Tuning a nanobody against a Campylobacterales toxin

A glutamate marks the point where the last helix of this target gives way to an acidic tail, and it forms one edge of the site approached by a nanobody (VHH). The target is a toxin from Campylobacterales, possibly a single domain of it. All structures here are models, and the changes in binding are estimates that no experiment has checked.

Target sequence: MEFVYDKKKNQILFEQRGLTFEQAIEIIAEEGVLLDFQHPNTEEYPNQKIMVISIDHYPHCIPYVMDGEKFILKTIFKDRRFKYLLEETDED

Starting nanobody: EVQLVESGGGLVQAGGSLRLSCAASGSISRILNTGWYRQAPGKQRVVVASINNIGYITYSNSVKGRFTISRDNAKNTVYLQMNSLKPEDTAVYYCWLRASLRTKYWGQGTQVTVSS

Co-folded model of the target and the binder:
Amino acid sequence: MEFVYDKKKNQILFEQRGLTFEQAIEIIAEEGVLLDFQHPNTEEYPNQKIMVISIDHYPHCIPYVMDGEKFILKTIFKDRRFKYLLEETDED
Amino acid sequence: EVQLVESGGGLVQAGGSLRLSCAASGSISRILNTGWYRQAPGKQRVVVASINNIGYITYSNSVKGRFTISRDNAKNTVYLQMNSLKPEDTAVYYCWLRASLRTKYWGQGTQVTVSS
């Protein structure tokens, strides 16, 4: 199982948004994902799924496709619709 | 209330094997990530292995190829199969479980001692 991404896309993400796939991969590994679901437009994106994670206390979506055991990451973007996933649950 | 109980530790000769278990008691709605740390005498805790809710597994370089993490969702139990044990693996092993971004549980630890 591994994460794969386009190096040019990674550079663009860093330059435009201050984000990298390496940062996201670390969060996925250390914290897990808040949601993992099929892309709602199954006609245009039948094999694409979306993970939601928290980066800097803000929800981010990561569209990806599977190729065998590889997670091919497409991009990273903020999505305010998932803010409810960062709301407090029961604490210790 | 969730409590984590480790078992399976003990004394073993170098080259031997142990299987650690971590059972969660109480109600857990989901597990985002779970795994094991260890702490040797006089040293800091270090990550050993983890498994998250999309099936991504990590191992520290020192245990890769010798240890295997797994989980049984029906029993809310996490296992660590430890093979080819070395004296350097001697430590207290702690399991942990993240139920949400803000809620993480720890076990009380189980001692593993590997004699040369």

Both chains are numbered sequentially, without an antibody numbering scheme. The glutamate is target E88, which starts out in a salt bridge with nanobody R102 in CDR3. The CDR1 and CDR2 loops meet the target from I28 to L34, where a helix runs through a loop into a strand, and CDR2 also reaches a hydrophobic patch of target M1, F3 and F71. Every replacement is made in the nanobody, and each variant is built from and compared with the template, the best design so far.

1. N52I, in CDR2, leaves computed binding about level. The asparagine hydrogen-bonds to the backbone of target I28 and rests against G32, while isoleucine gives up that bond and packs against target I28, A29 and G32. The added nonpolar contact may offset the lost bond. The starting design remains the template.

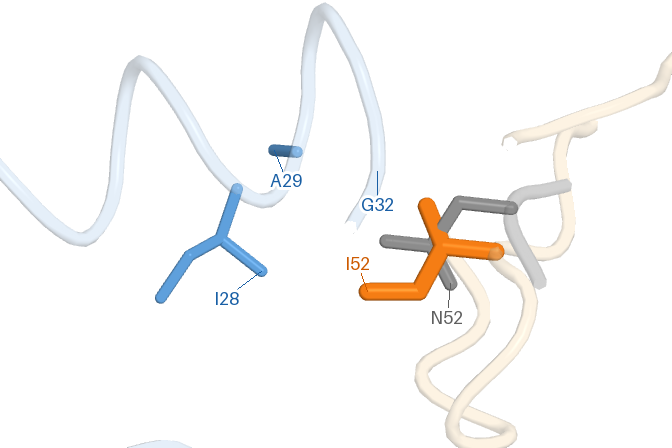
N52I beside target I28, A29 and G32, with the old side chain gray, the new one orange and target residues blue. Each close-up shows one of several predicted models, with close polar atoms joined by dashes; a bond that most other predictions lack is treated as absent in the text.

2. With N33K, in CDR1, expected affinity is essentially unchanged. Lysine keeps the hydrogen bonds to the backbone of target A29 and E30 and adds packing against E30, but forms no salt bridge despite the nearby glutamates. Nanobody I54 gains contact with target F3 as L101 loses target S54. N33 stays.

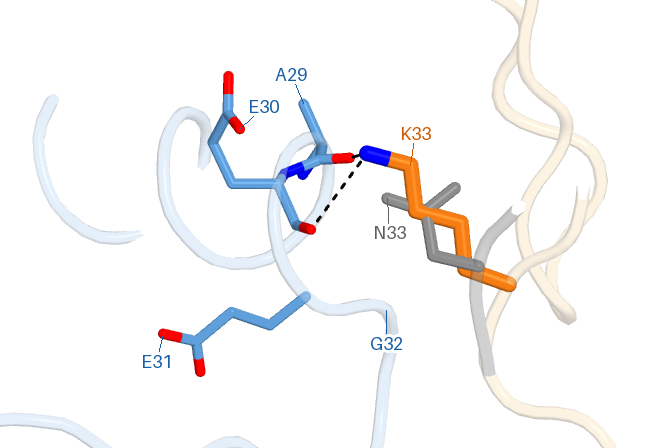
N33K with target A29, E30, E31 and G32.

3. Y56M, in CDR2, is predicted to strengthen binding. Methionine keeps the tyrosine's contacts with target M1, F3 and A29 and also reaches I28, which suggests that a flexible nonpolar chain fits this patch better than a rigid ring. Elsewhere, nanobody S29 gains hydrogen bonds to target D90 and R30 gains a salt bridge to target E88, while N33, I54 and R98 each give up a contact. This variant becomes the template.

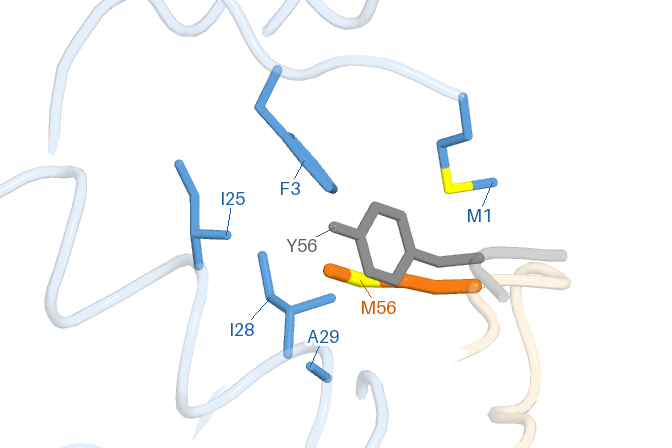
Y56M among target M1, F3, I25, I28 and A29.

4. Computed binding goes down sharply with R30N/N53S/M56F/L101V, which spans all three CDRs. No reliable pose emerges, so only the old contacts can be read. R30 bonded to target L34 and E88, N53 to the backbone of target V33, and M56 and L101 supplied nonpolar packing. Any of these replacements could be responsible, and none is kept.

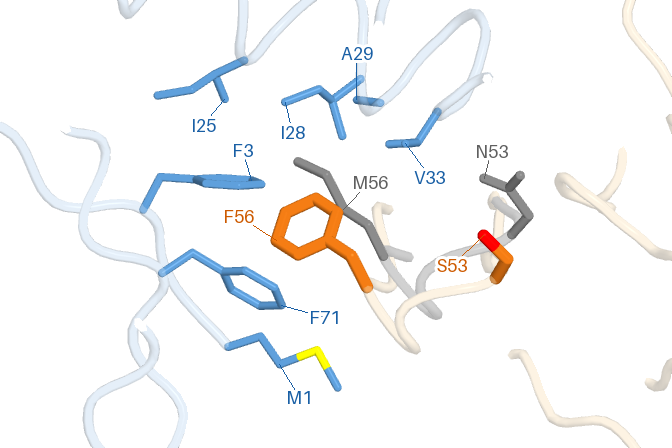
M56F and N53S near target M1, F3, I28, V33 and F71.

5. L32R, in CDR1, is expected to reduce affinity greatly. The leucine packs against target L34, whereas the arginine variant cannot be placed with confidence. A long, charged side chain may be a poor match for that nonpolar contact, even with acidic residues close by. The template keeps L32.

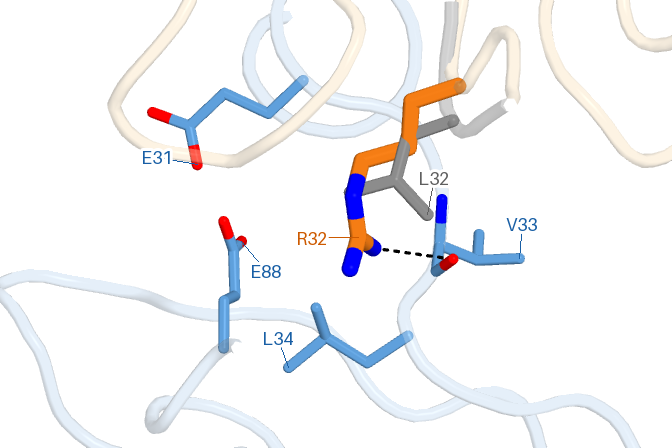
L32R with target E31, V33, L34 and E88.

6. The conservative replacement L32I is also predicted to weaken binding severely, again with no trustworthy pose. Isoleucine is as hydrophobic as leucine, so charge cannot account for both results at this position. Leucine's particular shape probably matters, either against target L34 or in supporting CDR1 itself, and it is retained.

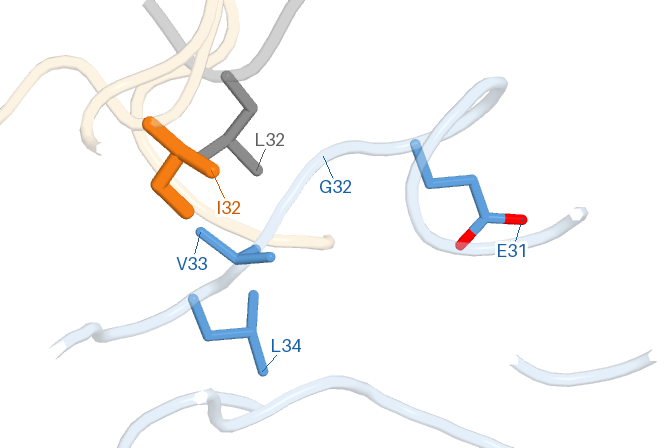
L32I beside target E31, G32, V33 and L34.

7. For L32E/N33K/I54N/G55W, computed binding falls steeply and the pose is uncertain. L32 packed against target L34, N33 met E30 and E31, I54 lay against F3, I28, V33 and F71, and G55 only brushed M1. Putting polar groups at two hydrophobic contacts is a plausible cause, although the effects cannot be separated. The variant is dropped.

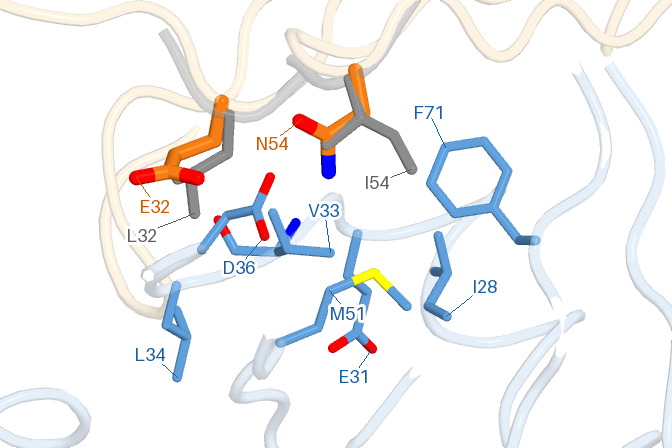
I54N and L32E laid onto the earlier design's pose, near target I28, V33, L34 and F71.

8. R30T/G55P/S100Y/T103Q is expected to reduce affinity by a wide margin, and it yields no dependable pose. In the template, R30 forms the salt bridge to target E88, S100 bonds to the E88 backbone, and T103 rests on target D90. The variant thus alters several links to the tail while proline restricts CDR2, leaving no single cause identifiable. The template stands.

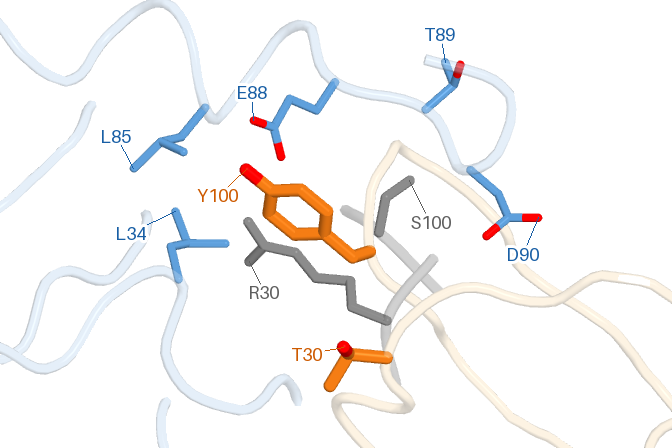
S100Y and R30T laid onto the earlier design's pose, near target L34, E88, T89 and D90.

9. Computed binding goes up with S29R/R30K/N33T/R102L. In CDR1, R29 trades the serine's hydrogen bonds to target D90 for a glancing approach to D90 and E91. K30 keeps the salt bridge to target E88 without the bond to L34, and T33 keeps the packing on target E31 without the bond to E30. In CDR3, L102 still lies against target E87 and T89 but loses the arginine's salt bridge and backbone bond to E87.

Nanobody L101 also gains contact with target E31, while N52 and M56 each lose a contact. With polar bonds mostly lost, the contacts do not readily explain the improvement, and no one replacement can be credited. All four pass into the new template.

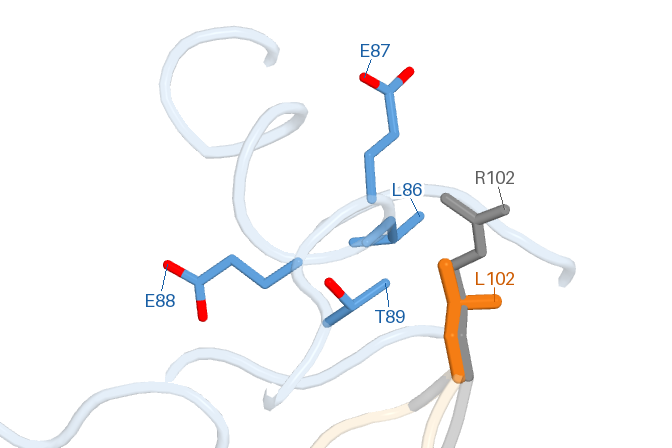
R102L with target L86, E87, E88 and T89.

10. Reverting one position with L102R makes little difference to predicted binding. Arginine recovers the salt bridge and backbone hydrogen bond to target E87, and both side chains pack against E87 and T89. An exposed ion pair may earn little once the cost of shedding water is paid. The preceding gain therefore seems to come from the CDR1 replacements, and L102 stays.

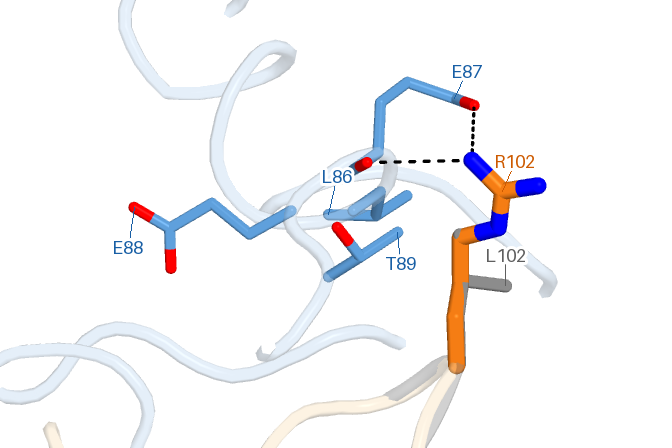
L102R with target L86, E87, E88 and T89.

11. L101N, in CDR3, is predicted to weaken binding. Leucine packs against target E31, L34 and L86, whereas asparagine touches only E88. The neighbors rearrange too: nanobody R29 takes over the salt bridge to target E88 from K30, and S100 loses its bond to the E88 backbone. The loss of a nonpolar side chain against two target leucines is the likely cost, and L101 is kept.

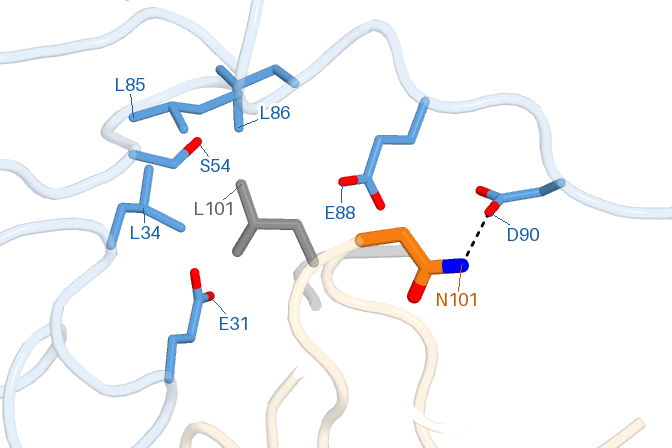
L101N near target E31, L34, L86 and E88.

12. S27K/L32V/A99S/T103S lowers computed binding substantially. A99 and T103 had both packed against target D90, with T103 also bonding to its backbone, but neither serine holds a steady contact, and nor does K27. V32 settles against target E31, while K30 and S100 lose their links to target E88. Release of the tail may explain the drop, though the change at the sensitive position 32 could also contribute. Nothing is carried forward.

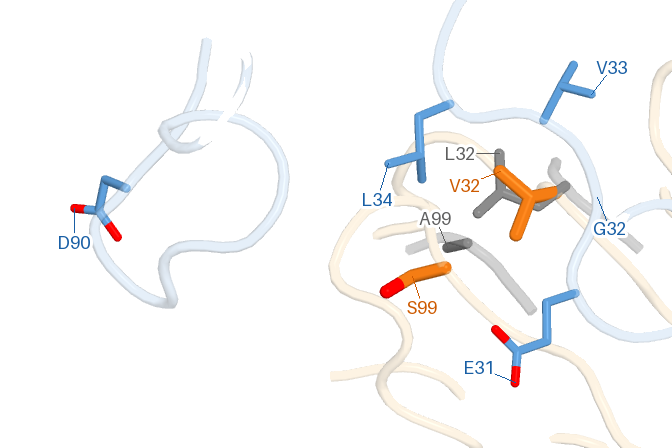
L32V and A99S near target E31, L34 and D90.

13. R29Q, in CDR1, is expected to reduce affinity. The arginine only grazes target D90 and E91, and glutamine makes no lasting contact. Nanobody R98 gains packing on target E31, but A99, S100 and L102 lose contacts with target D90, E88 and E87, respectively. A positive charge here may help hold the acidic tail nearby even without a salt bridge. R29 remains.

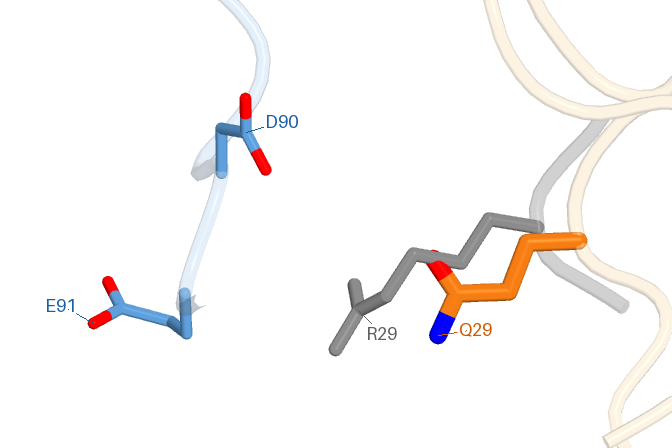
R29Q beside target D90 and E91.

14. A large drop in computed binding follows T33S/I54L/T58V/L101W. Tryptophan keeps contact with target L86 and reaches H57, but gives up the leucine's packing on E31 and L34. L54 exchanges target I28 for D36, S33 swaps packing on target E31 for a backbone bond to E30, and V58 rests on target A29. Contacts from target E87 to D90 also loosen, perhaps because the bulky ring displaces CDR3, though it is not tested alone. The template is unchanged.

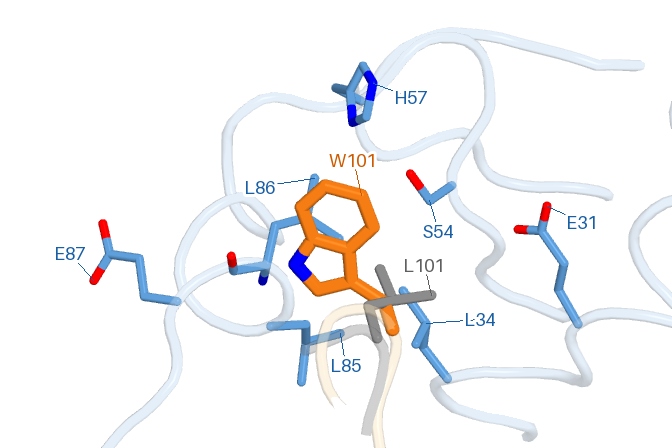
L101W near target E31, L34, H57 and L86.

15. T33I/R98A/S100D/L101F is predicted to weaken binding greatly, and the model finds no convincing pose. T33 and L101 had packed against target E31, R98 lay near E30 and E31, and S100 bonded to the E88 backbone. Removing a positive charge and adding a negative one could be costly against so acidic a surface, as could the larger residues at 33 and 101. The variant is set aside.

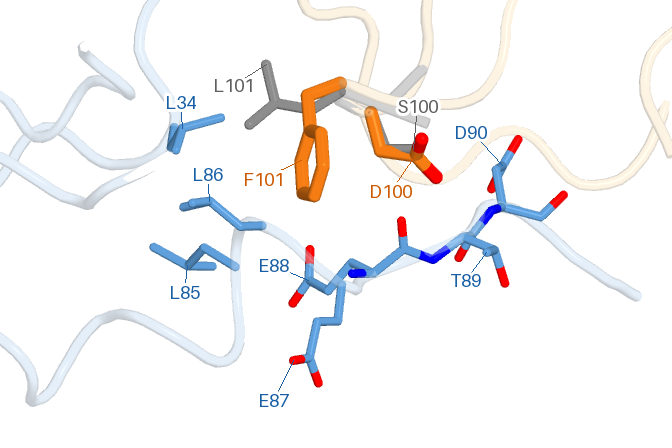
L101F and S100D laid onto the earlier design's pose, near target L34, L86, E88 and D90.

16. With N52D/T58V/L102P/T103Y, expected affinity is much reduced and the pose is unresolved. Aspartate lacks the side-chain donor with which N52 can bond to the backbone of target I28. Proline and tyrosine replace the residues lying along target E87, T89 and D90, and may distort CDR3. These explanations remain tentative, and none of the replacements is adopted.

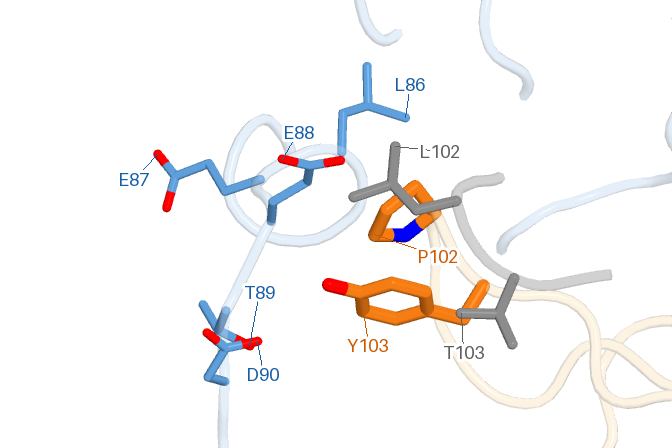
L102P and T103Y with target E87, E88, T89 and D90.

17. N52L sends computed binding far down, with no credible pose. Leucine cannot make the asparagine's hydrogen bond to the backbone of target I28, but neither could the isoleucine tolerated in the starting design. The different branching or the changed template may matter, and the contacts do not decide between them. N52 is kept.

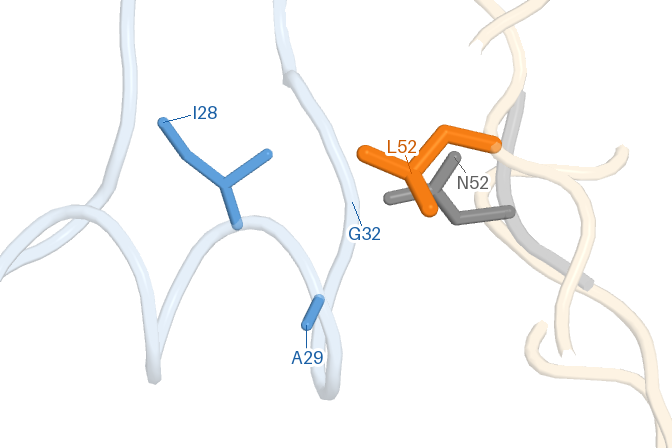
N52L beside target I28, A29 and G32.

18. S27Q/I28K/L102V/Y105W is expected to reduce affinity markedly. Nanobody S27, I28 and Y105 were at the fringe of target D90, and their replacements make no steady contact. V102 packs against target E88 instead of E87 and T89, while K30 loses its salt bridge and A99 leaves target D90. The tail again appears to slip, although no single replacement can be blamed. The template is retained.

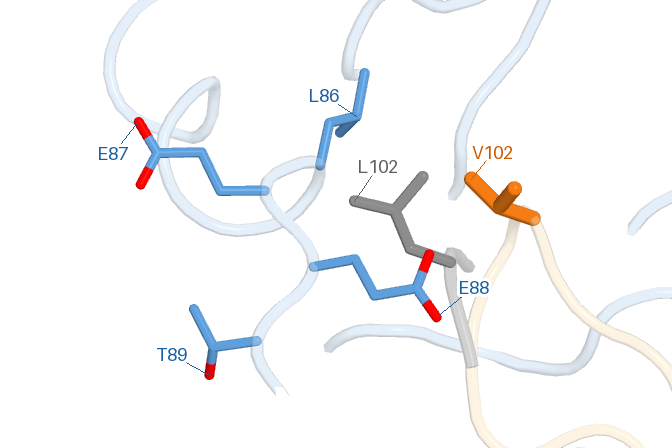
L102V with target L86, E87, E88 and T89.

The best design overall is variant 9, which carries S29R/R30K/N33T/Y56M/R102L. It is predicted to bind far more strongly than the starting nanobody, and its modeled interface is moderately confident.

Final nanobody: EVQLVESGGGLVQAGGSLRLSCAASGSIRKILTTGWYRQAPGKQRVVVASINNIGMITYSNSVKGRFTISRDNAKNTVYLQMNSLKPEDTAVYYCWLRASLLTKYWGQGTQVTVSS

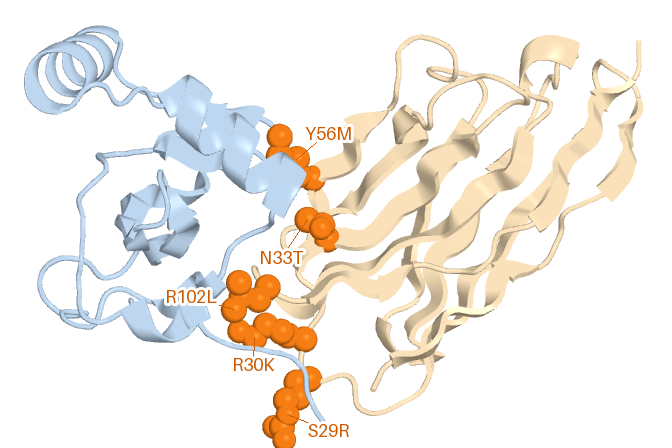
The whole final complex, with the target pale blue, the nanobody pale orange and side chains that differ from the start as orange spheres.

Against this target, the predictions favor well-fitted nonpolar side chains at two places. Nanobody M56 and I54 cover the patch of target M1, F3, I28, A29, V33 and F71, with methionine preferred to tyrosine at 56. Nanobody L101 meets target L34 and L86, and L32 nearby does not tolerate even isoleucine. Between these places, N52 and N53 bond to the backbone of target I28 and V33, and T33 rests on target E31.

For the acidic tail, the models favor positive charge in CDR1, with R29 near target D90 and E91 and K30 paired with target E88. The compact CDR3 residues A99, S100 and T103 hold target E88 and D90, while position 102 accepts either leucine or arginine. The predictions argue against replacing L32, putting leucine at 52, making 101 polar or removing the charge at 29. Less certainly, since the evidence comes from combined replacements, they also disfavor added acidic residues and bulky rings in CDR3.